The target is thioredoxin from Actinomadura sp. KC06.

Target sequence: MADETIVDVTSANYAQVMEMSNTKPVVLNFTAGWCHWCQVQKPYLQRYHDEDAGAWVWARVDVDRNPSIMRQYGVRGIPALVSVRKGSEYGSRFVGFDPSSPEALRAWLTNVIRNY

Starting minibinder sequence: MSEEEVLREFERKFREIERKYDEGELTIEEARDFTRELFRLYRRVMGGLAEELFNDMLYSNYFGNFSESMILEEYRYMARYKIEKLRERFREQQ

A model of the two together, with the target as the first chain:
């Protein structure tokens, strides 16, 4: 069975991913295999997603496969996290990742949930 | 020069990049310029990637929270990744 709160975004499922934002936050995670700090961030995202027990959708956007989605959001650097509710971006973005301060990411995700 | 010969030239230059990093001599500009040139080969062989993303991703707003050493490590990781993918592609063609 697929984990419905972790999704790899494509042009084919983008509308479905936006529909998911009608019931809980969708966190678009702009990433790529060649992005070192994306890979360093990934285990922290996994840990926090587990701790939050499906309270947000982890929607991974590979920028090499989704350049039009990346341009739609004006993403200019990765990793980048953008939160969506009811089809629209809300709150601040979380850009970059400093592994010496992972609590900043934890706090950002807590605010995404709280401010939905 | 064949694309495999071009890749071997990038491999030689990358060893110099790594040596400069280890000795504290590598500049952001050197790492960026090398990685940008390698990205052009990668895109030509592998297809796909938006060049503007590469250029924009590697500049100031994104790296505002990164130390210089973290930025250099990102460039080195990107270059290593691309070289390895290119090697894999050329092995598959033989």
């Amino acid at each position: 069975m697929a984990d419905e709160t972790i999704v790899d975004v494509t042009s084919a499922n983008y509308a479905q991913v936006m529909e998911m934002s009608n019931t809980k936050p969708v966190v678009l995670n702009f990433t790529a295999g060649w992005c070192h700090w994306c890979q360093v961030q990934k285990p922290y995202l996994q840990r926090y997603h587990d701790e939050d027990a499906g309270a947000w959708v982890w929607a991974r956007v590979d920028v090499d496969r989704n350049p039009s989605i990346m341009r739609q959001y004006g993403v200019r650097g990765i990793p980048a996290l953008v939160s969506v509710r009811k089809g629209s971006e809300y709150g601040s973005r979380f850009v970059g990742f400093d592994p010496s301060s992972p609590e900043a990411l934890r706090a950002w995700l807590t605010n995404v949930i709280r401010n939905y | 020069m064949s694309e495999e010969e071009v890749l071997r030239e990038f491999e030689r230059k990358f060893r110099e990049i790594e040596r400069k990093y280890d000795e504290g001599e590598l500049t952001i500009e050197e790492a960026r310029d090398f990685t940008r040139e390698l990205f052009r080969l990668y895109r030509r062989v592998m297809g796909g990637l938006a060049e503007e993303l590469f250029n924009d991703m590697l500049y100031s707003n994104y790296f505002g929270n990164f130390s210089e050493s973290m930025i250099l490590e990102e460039y080195r990781y990107m270059a290593r990744y691309k070289i390895e993918k290119l090697r894999e592609r050329f092995r598959e063609q033989q």

All structures and binding effects here are computed rather than measured, and they may be mistaken.

## Round 1: position 52

E52->A leaves predicted binding essentially unchanged. The edit removes a negative charge from the binder's third helix, but neither version docks reliably, so there are no contacts to compare. The starting design remains the parent.

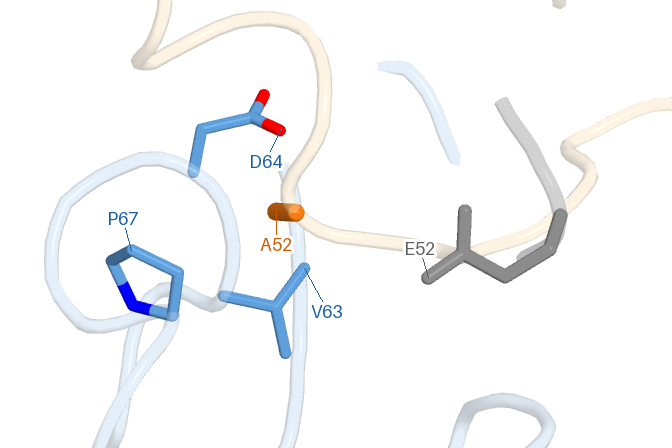
E52->A near target V63, D64 and P67, with the old binder overlaid on the new pose, the old side chain gray, the new one orange and target residues blue. Only one of the repeated predictions is pictured each time, with dashes for its possible hydrogen bonds; the discussion ignores those that don't recur across predictions.

## Round 2: position 78

With M78->A, in the fourth helix, predicted binding is improved. A defined pose emerges, with the alanine resting against target W34. The long methionine may have kept the helix from approaching this bulky indole ring. The variant becomes the parent.

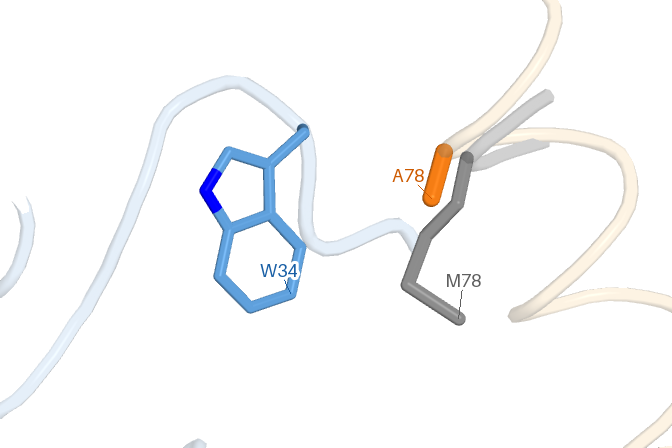
M78->A beside target W34.

## Round 3: position 70

M70->V is computed to be unfavorable. Binder M70, in the fourth helix, lies against target W37 and forms a backbone hydrogen bond to it; with valine, the docking becomes uncertain. A short, branched side chain probably covers the ring less well than flexible methionine, which stays.

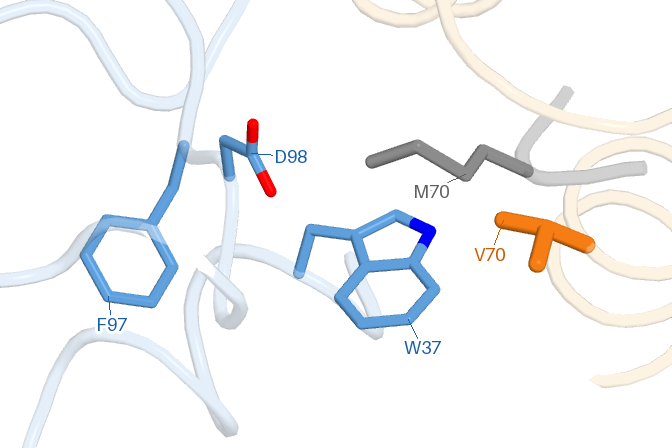
M70->V with target W37, F97 and D98.

## Round 4: position 62

Y62->M makes no clear difference to predicted binding. This third-helix tyrosine lies along target R76, G77 and I78 and hydrogen-bonds to the I78 backbone, whereas methionine only grazes I78. The contacts do not explain why so much can be lost without cost. The parent stands.

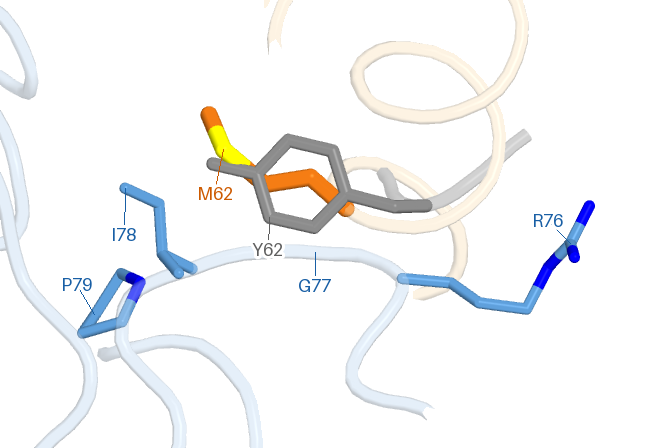
Y62->M alongside target R76, G77, I78 and P79.

## Round 5: positions 66 and 81

Together, F66->L and Y81->L reduce predicted binding. In the parent, loop residue F66 meets target W37, and Y81 in the fourth helix covers target G33 and W34. The variant has no dependable pose. Leucine may be a poor substitute for a flat ring against tryptophan, though either edit could be responsible. Both are dropped.

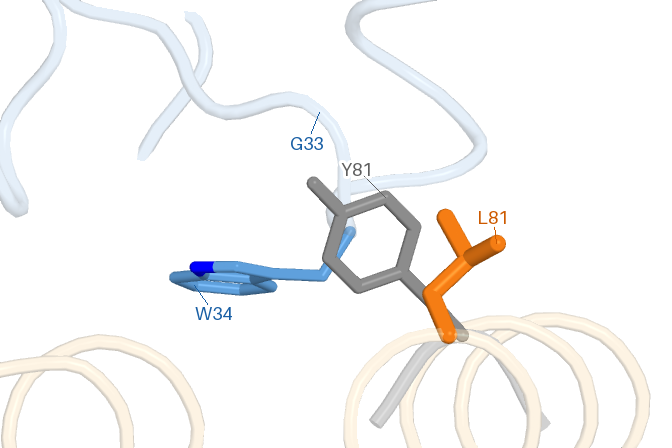
Y81->L next to target G33 and W34.

## Round 6: position 74

E74->W brings a large predicted loss. From the fourth helix, E74 sits against target C35, H36 and W37 and hydrogen-bonds to the backbone of the latter two. Tryptophan cannot accept hydrogen bonds as a carboxylate does, and is probably too bulky here. The model no longer places the binder with confidence, and the edit is discarded.

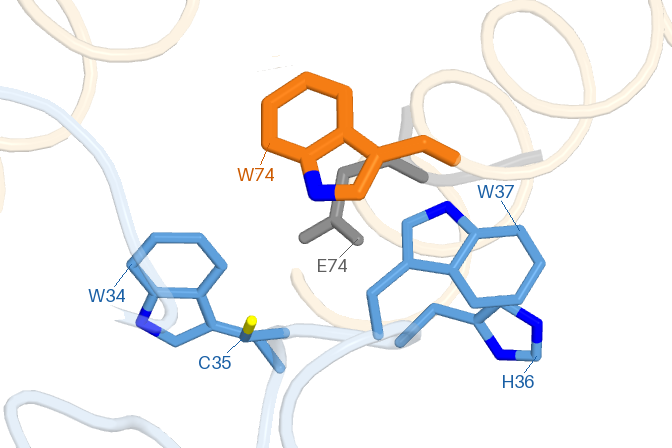
E74->W at target W34, C35, H36 and W37.

## Round 7: position 54

After F54->N, predicted binding is about the same. The phenylalanine, in the third helix, touches target W34; the asparagine finds no lasting partner, and the binder shifts. This ring contact appears dispensable, but the edit offers no advantage and is not kept.

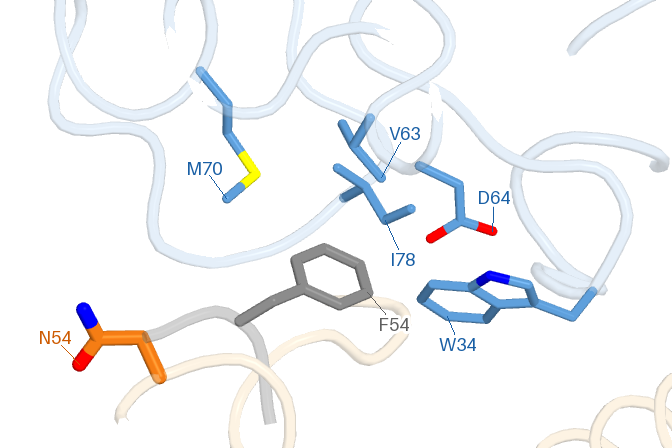
F54->N with target W34, V63, D64, M70 and I78.

## Round 8: positions 74 and 82

Predicted binding is much stronger with E74->Q and K82->W. In the fourth helix, K82 only brushes target W34, while W82 settles against it. Q74 retains contact with target W37 but, in this model, lacks the glutamate's backbone hydrogen bonds. Added aromatic packing could help, as could removing a charge from a partly buried site; their shares cannot be separated. Both edits pass into the parent.

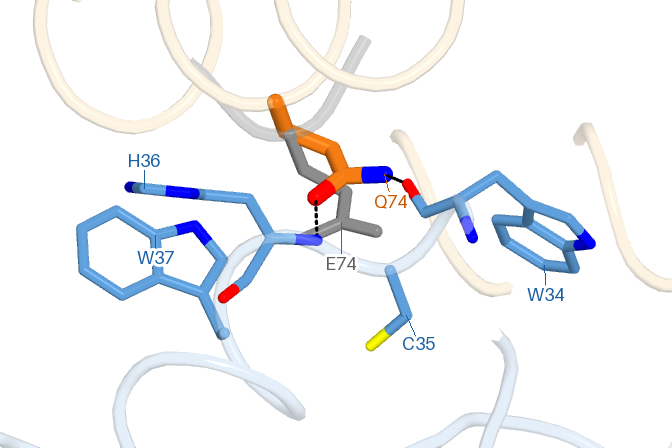
E74->Q facing target W34, C35, H36 and W37.

## Round 9: positions 62, 63 and 82

The combination Y62->R, F63->M and W82->M gives weaker predicted binding. Y62, now against target G77 and V95, gives way to an arginine with no persistent contact. Its neighbor at 63 trades target D98 for V95. M82 lets go of target W34, although binder A78 regains that ring. Lost aromatic packing is a plausible cause, but no single edit can be blamed. The parent is retained.

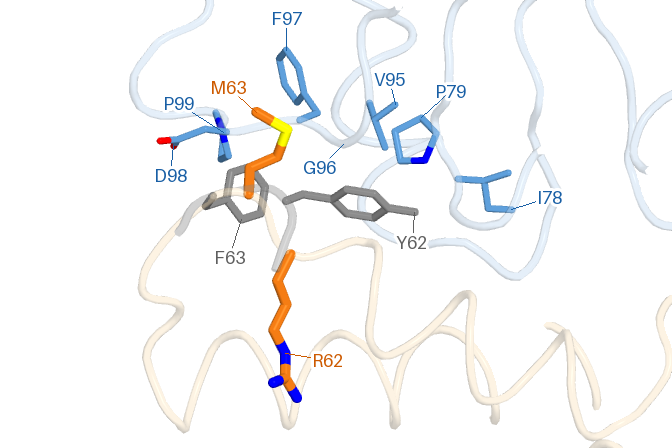
F63->M and Y62->R near target I78, P79 and the stretch from V95 to P99.

## Round 10: position 81

Y81->R sharply reduces predicted binding and leaves the pose unresolved. The tyrosine lies over target G33 and W34, where glycine's lack of a side chain lets a ring come close. A flexible, charged arginine presumably cannot reproduce that fit. This single edit shows that position 81 matters in its own right, and tyrosine stays.

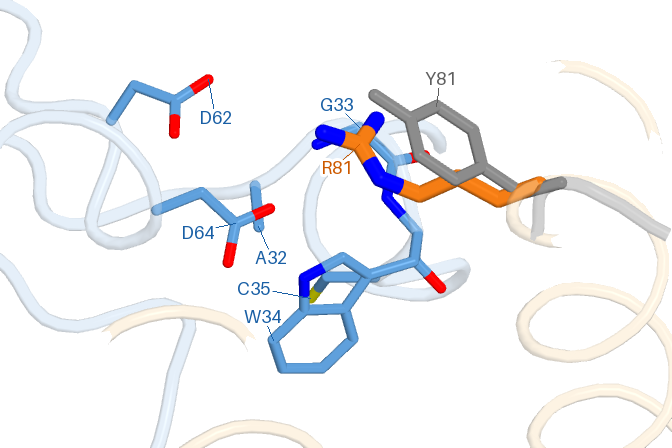
Y81->R near target G33, W34, D62 and D64, with the variant overlaid on the earlier pose.

## Round 11: positions 49, 63 and 73

L49->I, F63->Y and E73->N leave predicted binding roughly level. Loop residue L49 skims target W34 and D64, while I49 rests more fully on W34 and V63. Binder position 63 moves from target D98 to V95 and G96, and N73 gives up the glutamate's contact with target H36. Gains and losses may cancel, or each may be small. None is adopted.

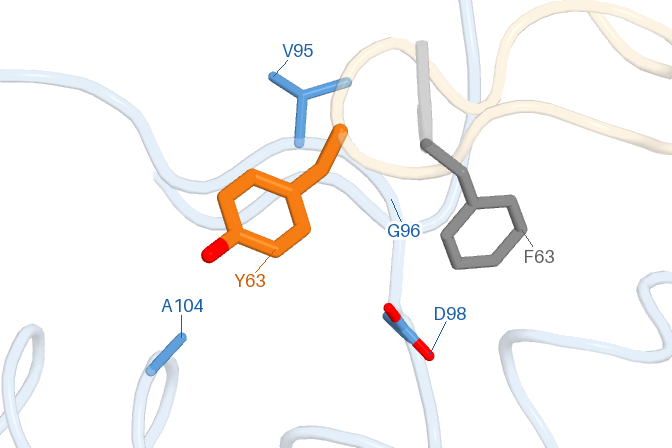
F63->Y with target V95, G96, D98 and A104, the old binder superimposed on the new pose.

## Round 12: position 59

Y59->N yields a predicted gain. Neither side chain at this third-helix position holds a contact with the target, so the effect seems indirect. Binder E52 gains a salt bridge to target R71, and binder L53 gains packing against target R76 and I78. Removing the large ring may let the helix seat differently. N59 is carried forward.

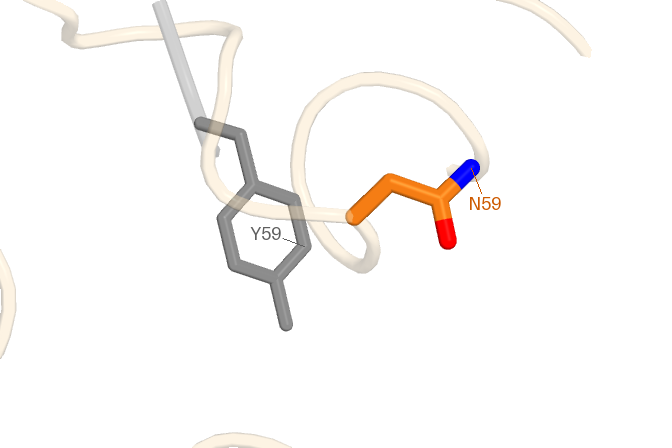
Y59->N, with the old binder overlaid on the new pose and no target residue near enough to draw.

## Round 13: positions 52 and 81

E52->F with Y81->Q is computed to be strongly unfavorable. F52 touches target M70 and R71 but cannot form the glutamate's salt bridge. Q81 keeps target W34 and loses G33. Binder A78 picks up W34, while Q74 loses a hydrogen bond that it now makes to the W34 backbone in the parent. Both ends of the interface are disturbed, so either edit may contribute, and neither is kept.

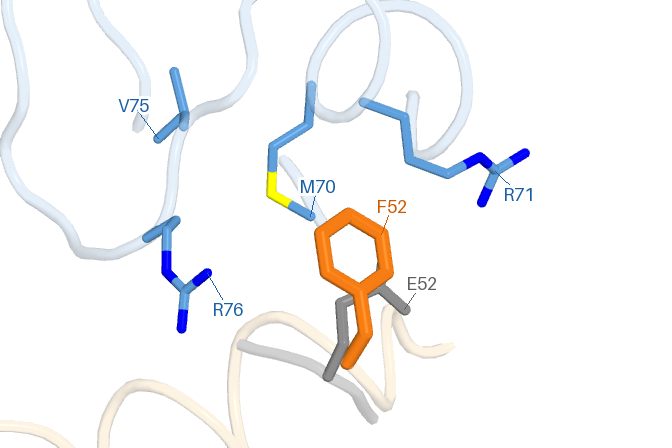
E52->F among target M70, R71, V75 and R76.

## Round 14: positions 53, 74 and 81

L53->S, Q74->L and Y81->L produce a large predicted loss, with no trustworthy pose. The parent's L53 fills a largely nonpolar patch formed by target W34, V63, M70 and R76 to I78, which small, polar serine would leave mostly empty. Leucine at 74 cannot supply the amide's hydrogen bonds to the backbone of target W34 and H36, and position 81 again loses its ring. Any of these could hurt; all are rejected.

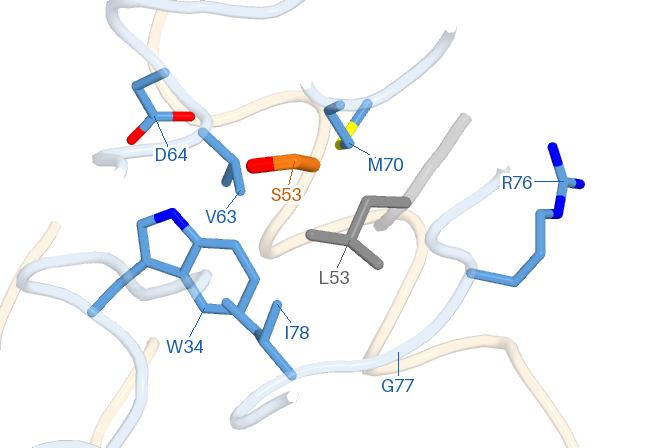
L53->S near target W34, V63, M70 and I78, with the variant superimposed on the earlier pose.

## Round 15: positions 52 and 73

Predicted binding is reduced by E52->T and E73->R. Threonine loses both the packing on target M70 and the salt bridge to R71. R73 lies against target H36 and W37, just as E73 does. The missing salt bridge is the more visible explanation, though the charge reversal at 73 may also count. Both glutamates remain.

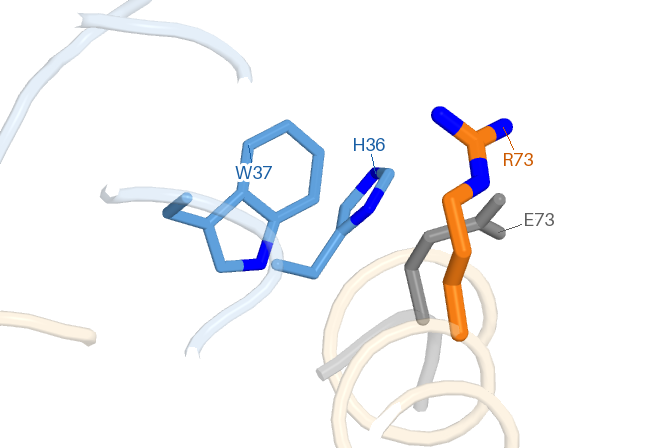
E73->R beside target H36 and W37.

## Round 16: positions 56, 63 and 82

D56->L, F63->E and W82->M improve predicted binding. D56, in the third helix, forms a salt bridge with target R76. L56 instead nestles among target W34, V63, M70, V75, R76, G77 and I78. E63 lies against target R76 and G77, where F63 only skimmed W37, and M82 releases target W34.

The binder shifts: L53 leaves target W34, R76 and I78 and gains D64, A50 reaches target P67, and S60 meets target G77. Leucine 56 thus takes over the nonpolar patch, while E63 may preserve a negative charge near R76. That is an inference, since no edit is tested alone. All three enter the parent.

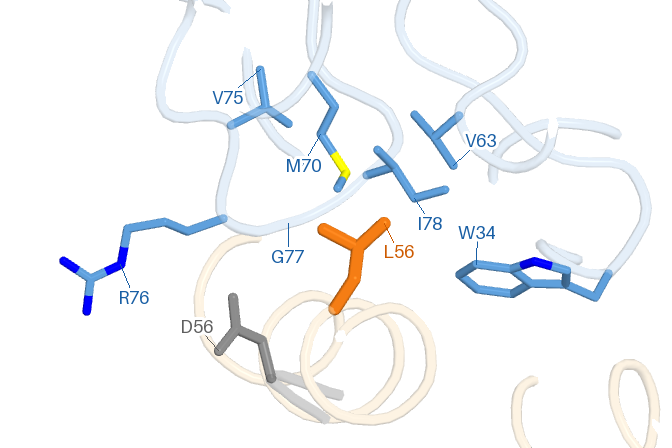
D56->L among target W34, V63, M70 and V75 to I78, with the old binder overlaid on the new pose.

## Round 17: position 53

With L53->I, predicted binding is much weaker. Leucine rests on target V63 and D64, whereas isoleucine meets target M70. Binder A50, S60 and E63 lose their contacts with target P67, I78 and G77, respectively, although Q74 gains W37. The side chains are the same size, so branching next to the backbone probably upsets the seating of the third helix. L53 stays.

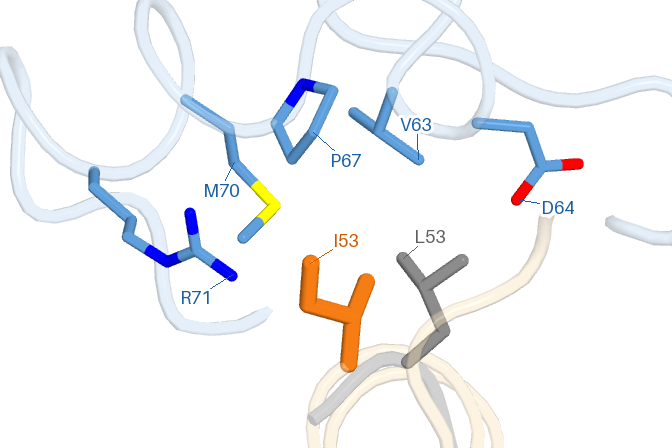
L53->I with target V63, D64, P67, M70 and R71.

## What the predictions favor

The best design is that of round 16, carrying D56->L, Y59->N, F63->E, E74->Q, M78->A and K82->M. Its predicted binding is far stronger than the start's, and its interface is modelled with confidence.

Final sequence: MSEEEVLREFERKFREIERKYDEGELTIEEARDFTRELFRLYRRVMGGLAEELFNLMLNSNYEGNFSESMILEQYRYAARYMIEKLRERFREQQ

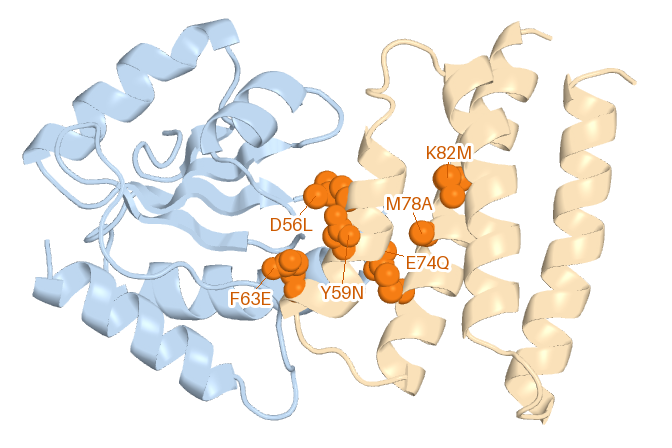
The whole final complex, with the target pale blue, the binder pale orange and side chains that differ from the start as orange spheres.

The predictions favor a binder that flanks target W34 with two helices. The third helix places leucine 56 in the nonpolar patch around target V63, M70 and I78, with leucine 53 at its edge and M57 on W34. Polar groups border this core: binder E52 pairs with target R71, S60 hydrogen-bonds to the target I78 backbone, and E63 lies by target R76.

The fourth helix and the loop before it cover the target from G33 to Q39. Here the models favor tyrosine at 81 over G33 and W34, and methionine at 70 on W37, accompanied by binder F66, E73 and the untested Y77. Position 74 suits a slim polar side chain, such as glutamine, that can hydrogen-bond to the target backbone.

The predictions argue against isoleucine at 53, valine at 70, tryptophan at 74 and arginine at 81, and prefer smaller side chains at 59 and 78. They also caution against breaking the E52 salt bridge once it has formed, though that evidence comes only from combined edits.